Designing a minibinder against Arabidopsis cysteine-rich repeat secretory protein 16

The target is a Gnk2-homologous domain of putative cysteine-rich repeat secretory protein 16 from Arabidopsis thaliana. The site lies mainly on two helical stretches, with nonpolar side chains bordered by polar and charged ones. Every structure and binding effect described here is computed, not measured.

Target sequence: YLNHKCLANQGKYKPGSWYEKKLQSIIVSIGSGDGFTLGYDMMALGKDSDYVAVTNQCRGDSNGSMCRSCFATAIARVTRCPRYKGAIIWYDQCTLQISPFDT

Starting binder, 90 residues: NLQGFKKFYSDVAEAFKEMSEENDEEFRENVIEFLAWLFKYFLEEQMGLSEKEADKMANDLKKLMKKGAKSPKEIAELFEKEVDKVLAQQ

Here is the predicted structure of the unmutated complex.
Amino acid sequence: YLNHKCLANQGKYKPGSWYEKKLQSIIVSIGSGDGFTLGYDMMALGKDSDYVAVTNQCRGDSNGSMCRSCFATAIARVTRCPRYKGAIIWYDQCTLQISPFDT
Amino acid sequence: NLQGFKKFYSDVAEAFKEMSEENDEEFRENVIEFLAWLFKYFLEEQMGLSEKEADKMANDLKKLMKKGAKSPKEIAELFEKEVDKVLAQQ
């Protein structure tokens, strides 16, 4: 674990909102998928003001199971930014970004 | 892909077991809320429950965690048990 940043300027989402459901769907889809061999994954849902994106980027030496484990650990650390629309989590082996904007 | 979802949920639970914020009440409450949040999604999307059914079961799990588990490790273990129970009923 290196650091985290809650993107306060992006605001918070309301419990039960479509933002929350999209974020949840993306997190689980990435975490349960097989994309970790590439060391990079990005998924986005929605458009314009209703956009949610999640990006996970692992170091080149953290492919496969190490990348998967790092993503899950970073997601667990998102509890430090409860209901924030945006967050960045830095681990030595991976970086997780949640954003309400296209990156 | 049920196996992928179970693996992810187990990985997240394991991450919480390894975190060292055991006596931080705010962290404990955030862990409970987060795992109940994942449990609700699991029930809705994996098991096909309605939003109302999933919400009720997730709230019941949250109550169980608040009463029966004092550390993030115990909370994560309880979460894994409840996921396994639901999967065993298939």

At the start, the binder's first helix places Phe8 against target Ile27, Val28, Gly31, Phe71 and Ala72, while Val12, Ala15, Phe16 and Met19 follow the target helix from Ala72 to Thr79. The binder's second helix puts Phe34 on target Ile75 and Thr79, with Trp37 and Tyr41 around target Gln24.

Each design is built on and compared with the best so far, called the parent. Residues belong to the binder unless marked as the target's.

1. Predicted affinity following Phe8 to Trp and Phe27 to Thr turns out much lower. Trp8 keeps the old contacts and adds target Ile75, but Phe5, Tyr9 and Met19 each lose a contact, so the larger ring may disturb how the first helix sits. Loop position 27 only grazes the target either way. The starting binder remains the parent.

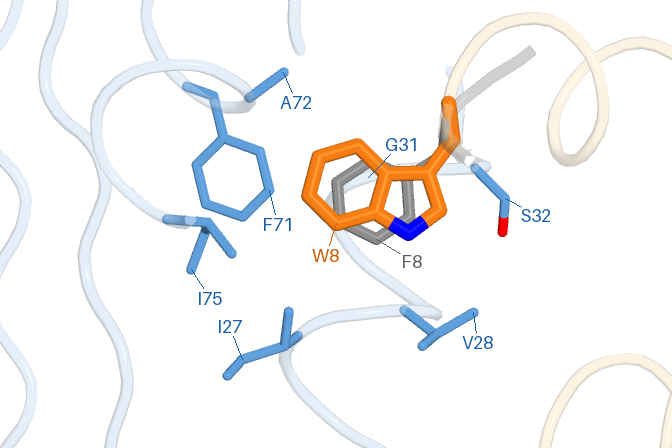
Phe8 to Trp, old side chain gray and new orange, with target residues including Ile27, Val28, Phe71 and Ile75 in blue. Only one of the repeated predictions is pictured each time, with dashes for its possible hydrogen bonds; the text goes by what most predictions agree on, which may be fewer bonds.

2. Phe5 to Pro with Lys7 to Arg, in the first helix, is predicted to favor binding. Pro5 keeps target Ser32 and gives up target Val28. Arg7 lies against target Arg68 as the lysine did, despite their like charges. Proline is often tolerated near the start of a helix, and arginines can stack, but the contacts show no clear reason for the gain. Both replacements carry forward.

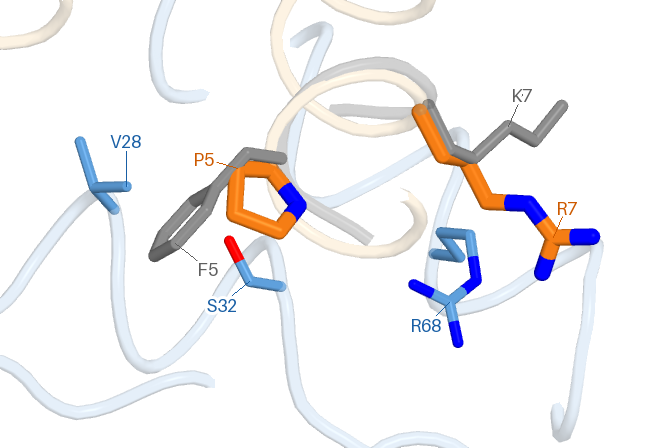
Phe5 to Pro and Lys7 to Arg, with target Val28, Ser32 and Arg68.

3. Consider Phe27 to Glu with Lys40 to Arg. Relative to the parent, modelled affinity is greatly lowered. Glu27 forms a salt bridge with target Arg83, while position 40 has no lasting contact before or after. The binder shifts, pulling Met19 off target Ala76 and Arg77 and breaking Glu21's bridge to target Arg77. These losses may outweigh the new charge pair, and neither replacement is kept.

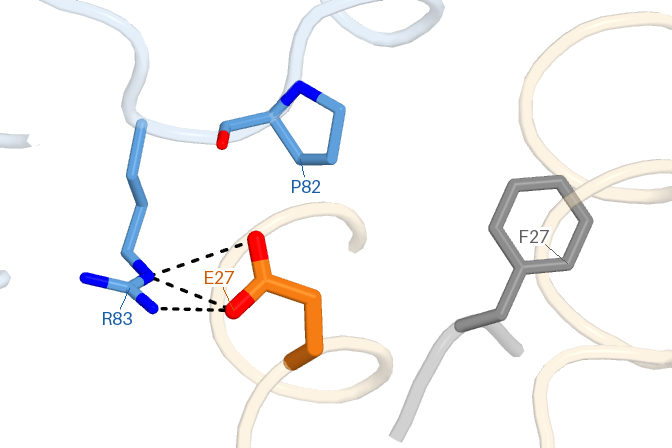
Phe27 to Glu near target Pro82 and Arg83, with the old binder superimposed on the new pose.

4. The design with Gly4 to Pro, Val12 to Thr and Phe34 to Val is classed as affinity-reducing in the prediction. The more polar Thr12 loses valine's contact with target Ala72, and Pro4 makes no stable contact. Val34 still reaches target Ile75 and Thr79, but the binder moves and Phe8 leaves target Phe71. Poorer nonpolar packing is a plausible cause. The parent stays.

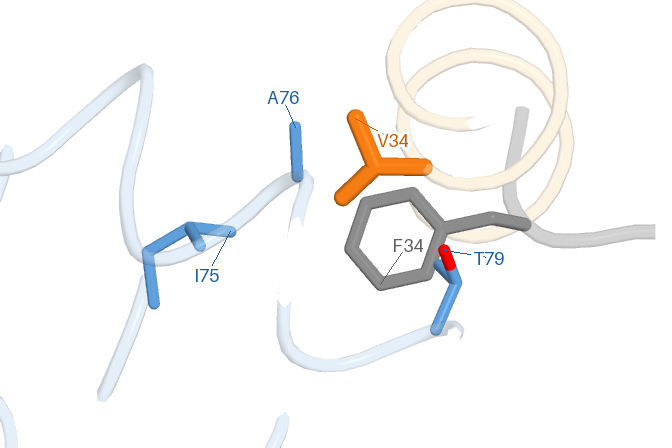
Phe34 to Val, with target Ile75, Ala76 and Thr79.

5. Computed affinity after Arg7 to Glu, Asp11 to Ala and Gln46 to Lys comes out far lower. Glu7 turns the like-charge pairing with target Arg68 into a salt bridge, and positions 11 and 46 remain marginal. Elsewhere, Trp37 loses its hydrogen bonds to target Glu20 and Gln24. A better local charge match apparently cannot make up for that, and the set is dropped.

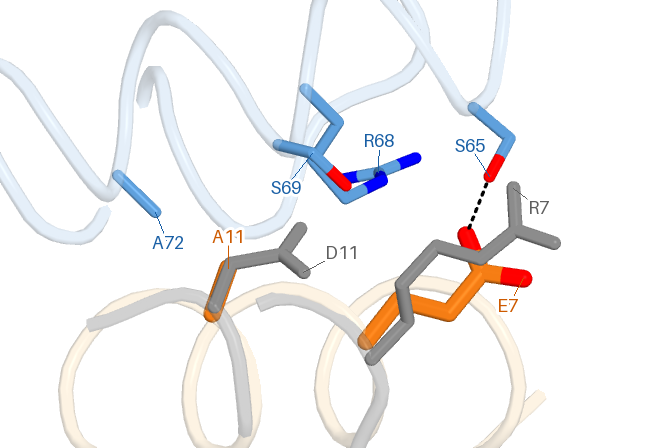
Arg7 to Glu and Asp11 to Ala near target Arg68, Ser69 and Ala72, with the old binder overlaid on the new pose.

6. Together, Gly4 to Arg, Glu21 to Thr, Trp37 to Phe and Tyr41 to His are predicted to strongly disfavor binding. Thr21 loses the salt bridges to target Arg77 and Arg80. Phe37, with no indole NH, loses the hydrogen bond to target Glu20, and His41 holds only target Val28. Arg4 finds no partner and the binder shifts. The blame cannot be divided, and all four are discarded.

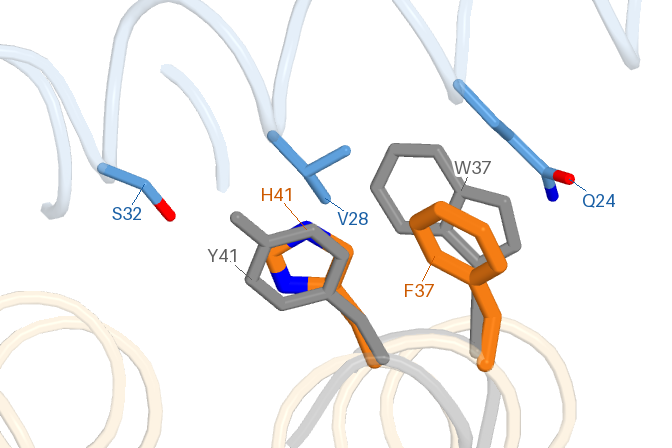
Trp37 to Phe and Tyr41 to His near target Gln24, Val28 and Ser32, with the old binder overlaid on the new pose.

7. Take Arg7 to Trp, Ala15 to Asn and Tyr41 to Leu. Expected affinity falls far below that of the parent, which stays. The old residues touched target Arg68, Thr73 and the patch around target Gln24, respectively. Asparagine may fit poorly where a small methyl group sat, but this complex cannot be modelled reliably, so its contacts are unknown.

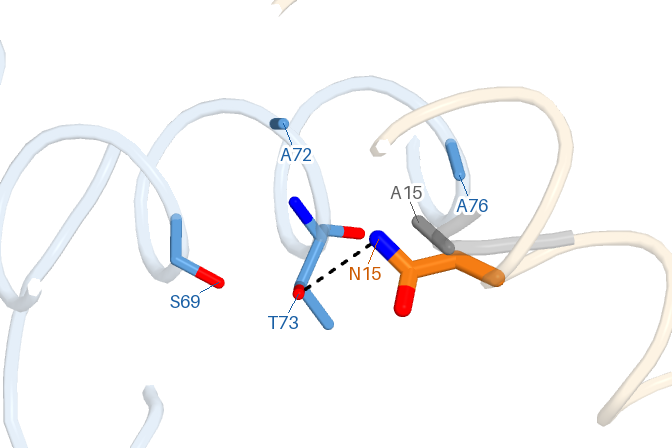
Ala15 to Asn, with target Ser69, Ala72, Thr73 and Ala76.

8. The combination of Phe27 to Glu, Ala36 to Leu, Asp55 to Lys and Leu64 to Glu is predicted to be affinity-enhancing. Glu27 bridges to target Arg80, where phenylalanine only brushed target Thr79. Tyr9 regains target Val28 and Trp37 adds target Leu23. The other three replacements sit off the interface and might act through the binder's fold. Glu27 also appeared in design 3, so context seems to matter. All four carry forward.

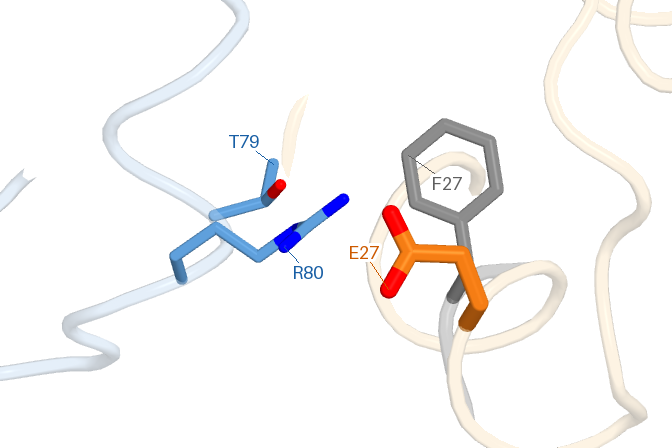
Phe27 to Glu, with target Thr79 and Arg80.

9. Modelled affinity following Pro5 to Ser and Phe8 to Leu turns out lower. Ser5 gains a backbone hydrogen bond with target Ser32. Leu8 keeps target Ile27, Val28 and Gly31 but no longer reaches target Phe71, and Tyr9, Phe16 and Met19 each shed a contact. Leucine may fill this patch less well than an aromatic ring. The parent is retained.

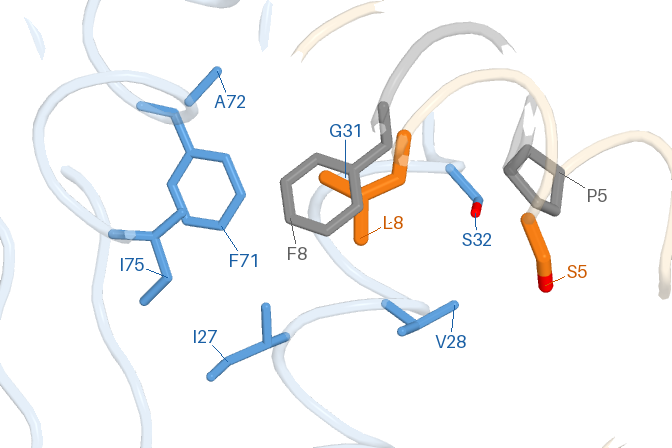
Phe8 to Leu and Pro5 to Ser, with target Ile27, Val28, Gly31, Ser32 and Phe71.

10. Met19 to Pro with Trp37 to Asn, both within the binding region, strongly disfavors binding in the model. Pro19 loses target Ala76 and Arg77 and may distort its helix. Asn37 still hydrogen-bonds to target Glu20 but gives up target Leu23 and Ile27, and the binder slides. The hydrogen bond alone seems a poor substitute for tryptophan's broad ring. Neither is kept.

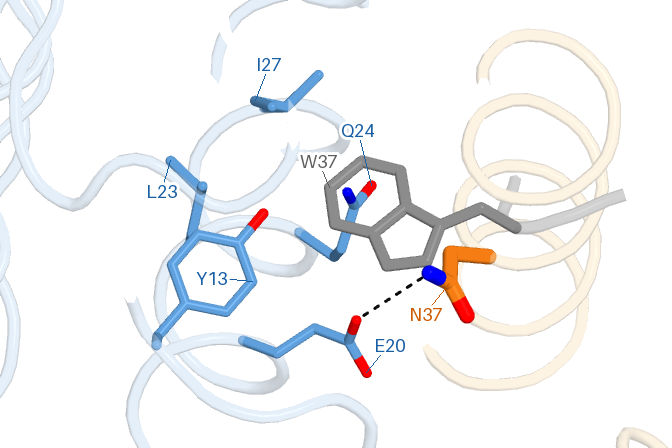
Trp37 to Asn, with target Glu20, Leu23, Gln24 and Ile27.

11. Consider Met19 to Leu with Tyr41 to Leu. Against the parent, predicted affinity is sharply lowered. Leu19 preserves the contacts with target Ala76 and Arg77. Leu41 loses target Ser25, and nearby Trp37 loses target Leu23 and its hydrogen bond to target Glu20. That points toward position 41 without isolating it. Both are dropped.

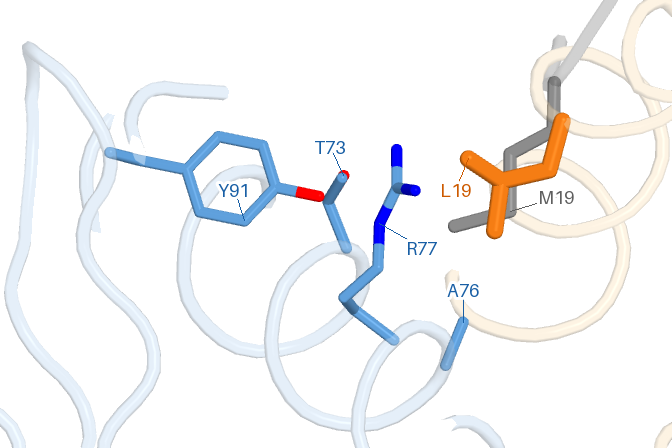
Met19 to Leu, with target Thr73, Ala76, Arg77 and Tyr91.

12. The design carrying Asp11 to Asn, Val12 to Asn, Glu27 to Lys and Phe34 to Leu is computed to be strongly affinity-reducing. No dependable binding arrangement emerges, so only the old contacts offer clues. Lysine would put a positive charge near target Arg80, asparagine a polar group on target Ala72, and leucine less surface over target Ile75 and Thr79. The parent stands.

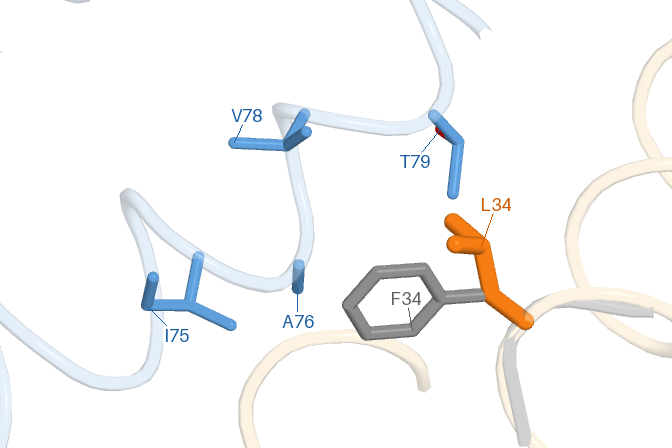
Phe34 to Leu, superimposed on the parent's pose, with target Ile75, Ala76, Val78 and Thr79.

13. Expected affinity after Arg7 to Tyr, Glu21 to Ala, Glu27 to Arg and Phe34 to Lys is much lower. Again the binder cannot be placed with confidence. Glu21 has no lasting contact in this parent, so likelier problems include a charged Lys34 against nonpolar target Ile75 and repulsion between Arg27 and target Arg80. Nothing carries forward.

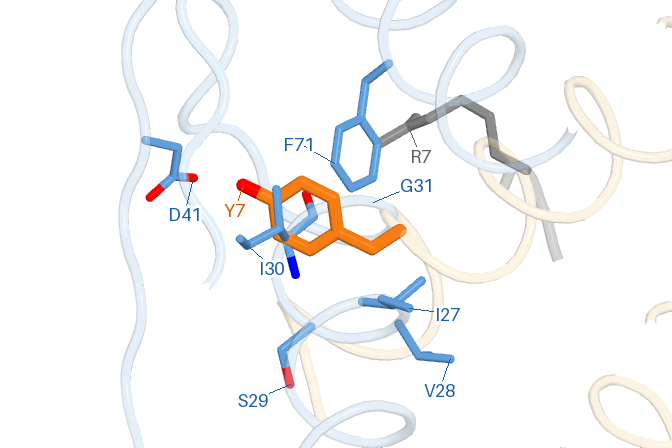
Arg7 to Tyr, superimposed on the parent's pose, with target Ile27, Val28, Gly31 and Phe71.

14. Gly4 to Ala with Glu21 to Gly has an essentially neutral influence on predicted binding. The new methyl at position 4 rests on target Ser32, which glycine hardly touched. Position 21 stays out of contact, which may explain why its side chain can go. The parent is unchanged.

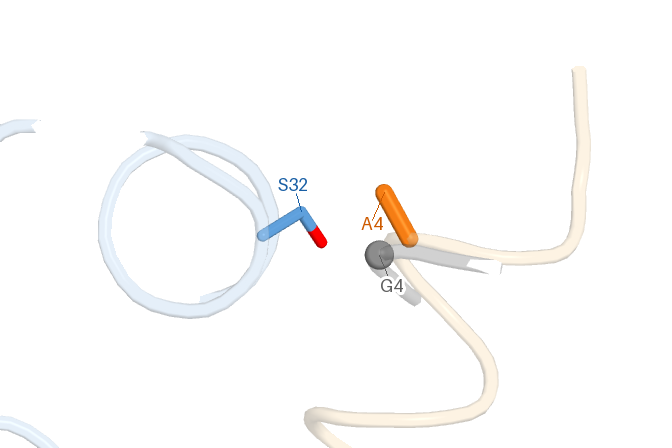
Gly4 to Ala, with target Ser32.

15. Take Tyr9 to Phe, Ala15 to Asp and Tyr41 to Asp. Computed affinity is greatly lowered, and the model gives no trustworthy placement. In the parent, both tyrosines lie on target Val28 and Ala15 meets target Thr73. Burying carboxylates at such uncharged spots would probably be costly. The set is discarded.

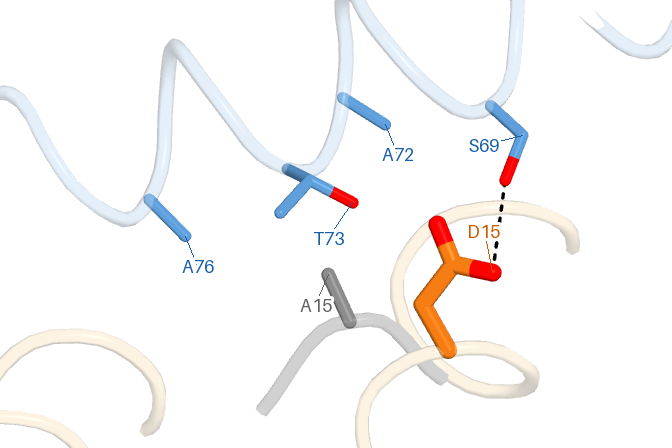
Ala15 to Asp, with target Ser69, Ala72, Thr73 and Ala76.

16. Glu27 to Gln, Tyr41 to Phe and Gln46 to Glu together rate as strongly affinity-reducing in the prediction. Gln27 trades the salt bridge to target Arg80 for packing there and a hydrogen bond to target Thr79. Phe41 keeps tyrosine's contacts, Glu46 just grazes target Val28, and Tyr9 leaves that residue. The missing hydroxyl or the altered charges could matter, but the contacts do not explain so large a drop. The parent stays.

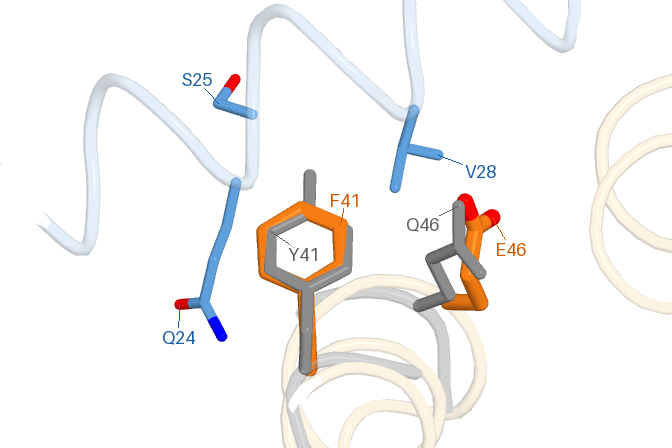
Tyr41 to Phe and Gln46 to Glu, with target Gln24, Ser25 and Val28.

17. Predicted affinity following Asp11 to Gln and Glu27 to Asn turns out about unchanged. Gln11 lies against target Arg68 as aspartate did. Asn27 loses the bridge to target Arg80, while Asn30 regains a hydrogen bond to the backbone of target Thr79. That salt bridge therefore looks dispensable, and its loss alone is unlikely to explain design 16. Neither replacement is adopted.

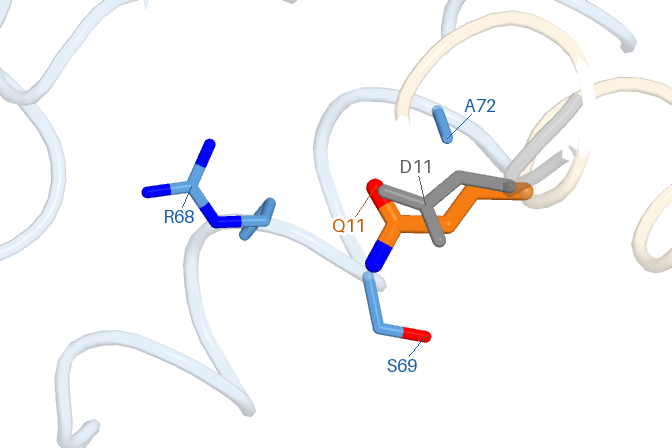
Asp11 to Gln, with target Arg68, Ser69 and Ala72.

18. Gly4 to Ala, Lys6 to Ala and Met19 to Phe, all in the first helix, favor binding in the model. Phe19 keeps target Ala76 and Arg77 and extends to target Thr73. Ala4 touches target Ser32, and position 6 stays off the interface. In the loop, Asp24 gains salt bridges to target Arg77 and Arg80 as Glu27 loses its own. Ala4 was part of a neutral design earlier, making Phe19 a likely but unproven contributor. All three carry forward.

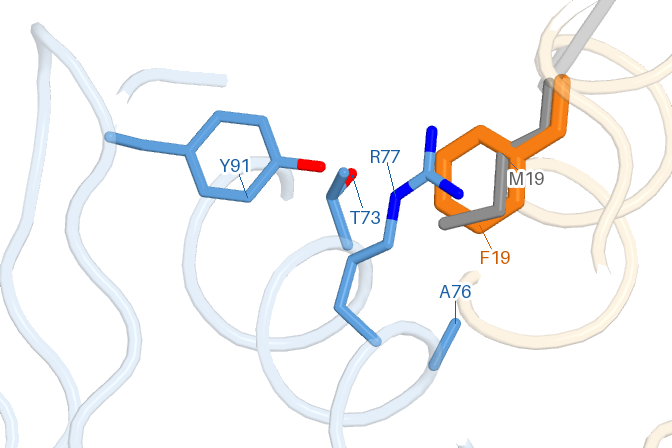
Met19 to Phe, with target Thr73, Ala76, Arg77 and Tyr91.

19. Consider Arg7 to Leu, Phe16 to Met, Glu26 to Trp and Tyr41 to Trp. Relative to the parent, expected affinity is steeply lowered. Leu7 leaves target Arg68 and Met16 leaves target Thr79, while Trp41 keeps tyrosine's contacts. Trp26 forfeits salt bridges to target Arg77 and Arg80, and Asp24 also releases target Arg77. The weakened charge network probably contributes. None is kept.

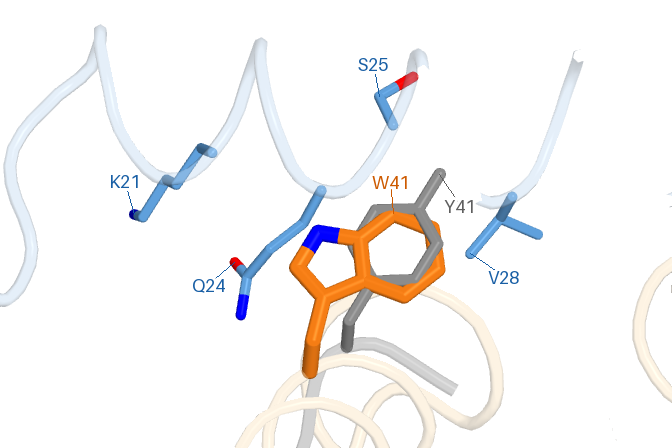
Tyr41 to Trp, with target Lys21, Gln24, Ser25 and Val28.

The best overall is design 18, which includes the replacements from designs 2 and 8 and is predicted to bind far better than the start, with a confidently modelled interface.

Final sequence: NLQAPARFYSDVAEAFKEFSEENDEEERENVIEFLLWLFKYFLEEQMGLSEKEAKKMANDLKKEMKKGAKSPKEIAELFEKEVDKVLAQQ

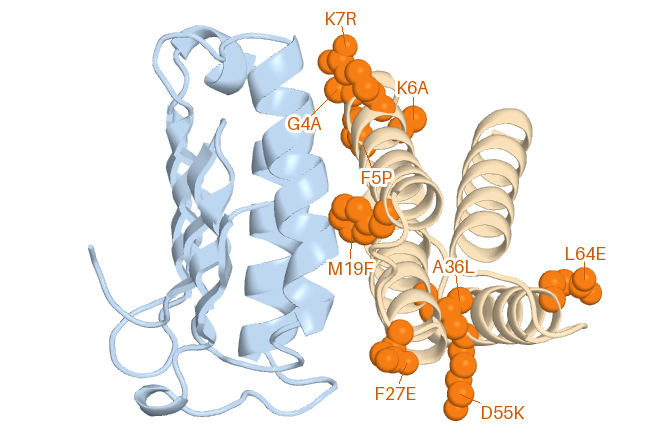
The final complex, with the target pale blue, the binder pale orange and side chains that differ from the start as orange spheres.

For this target, the predictions favor an aromatic core, although replacements always came in groups and each positional preference is an inference. Phe8 suits target Ile27, Val28, Gly31 and Phe71, while Phe16 and Phe34 cover target Ile75, Ala76 and Thr79. Trp37 combines packing on target Leu23 and Ile27 with a hydrogen bond to target Glu20, and Tyr41 spans target Gln24, Ser25 and Val28. Every design that changes one of these five fares worse, even with another aromatic.

Around that core, the predictions favor small nonpolar Val12 and Ala15 against target Ala72 and Thr73, and Phe19 over target Thr73, Ala76 and Arg77. At the edges they favor Ala4 and Pro5 by target Ser32, Arg7 beside target Arg68, and an acidic loop whose Asp24 and Glu26 face target Arg77 and Arg80. They argue against polar or charged replacements at binder positions 12, 15 and 34, positive charge at 27, and any new salt bridge that comes at the expense of the core contacts.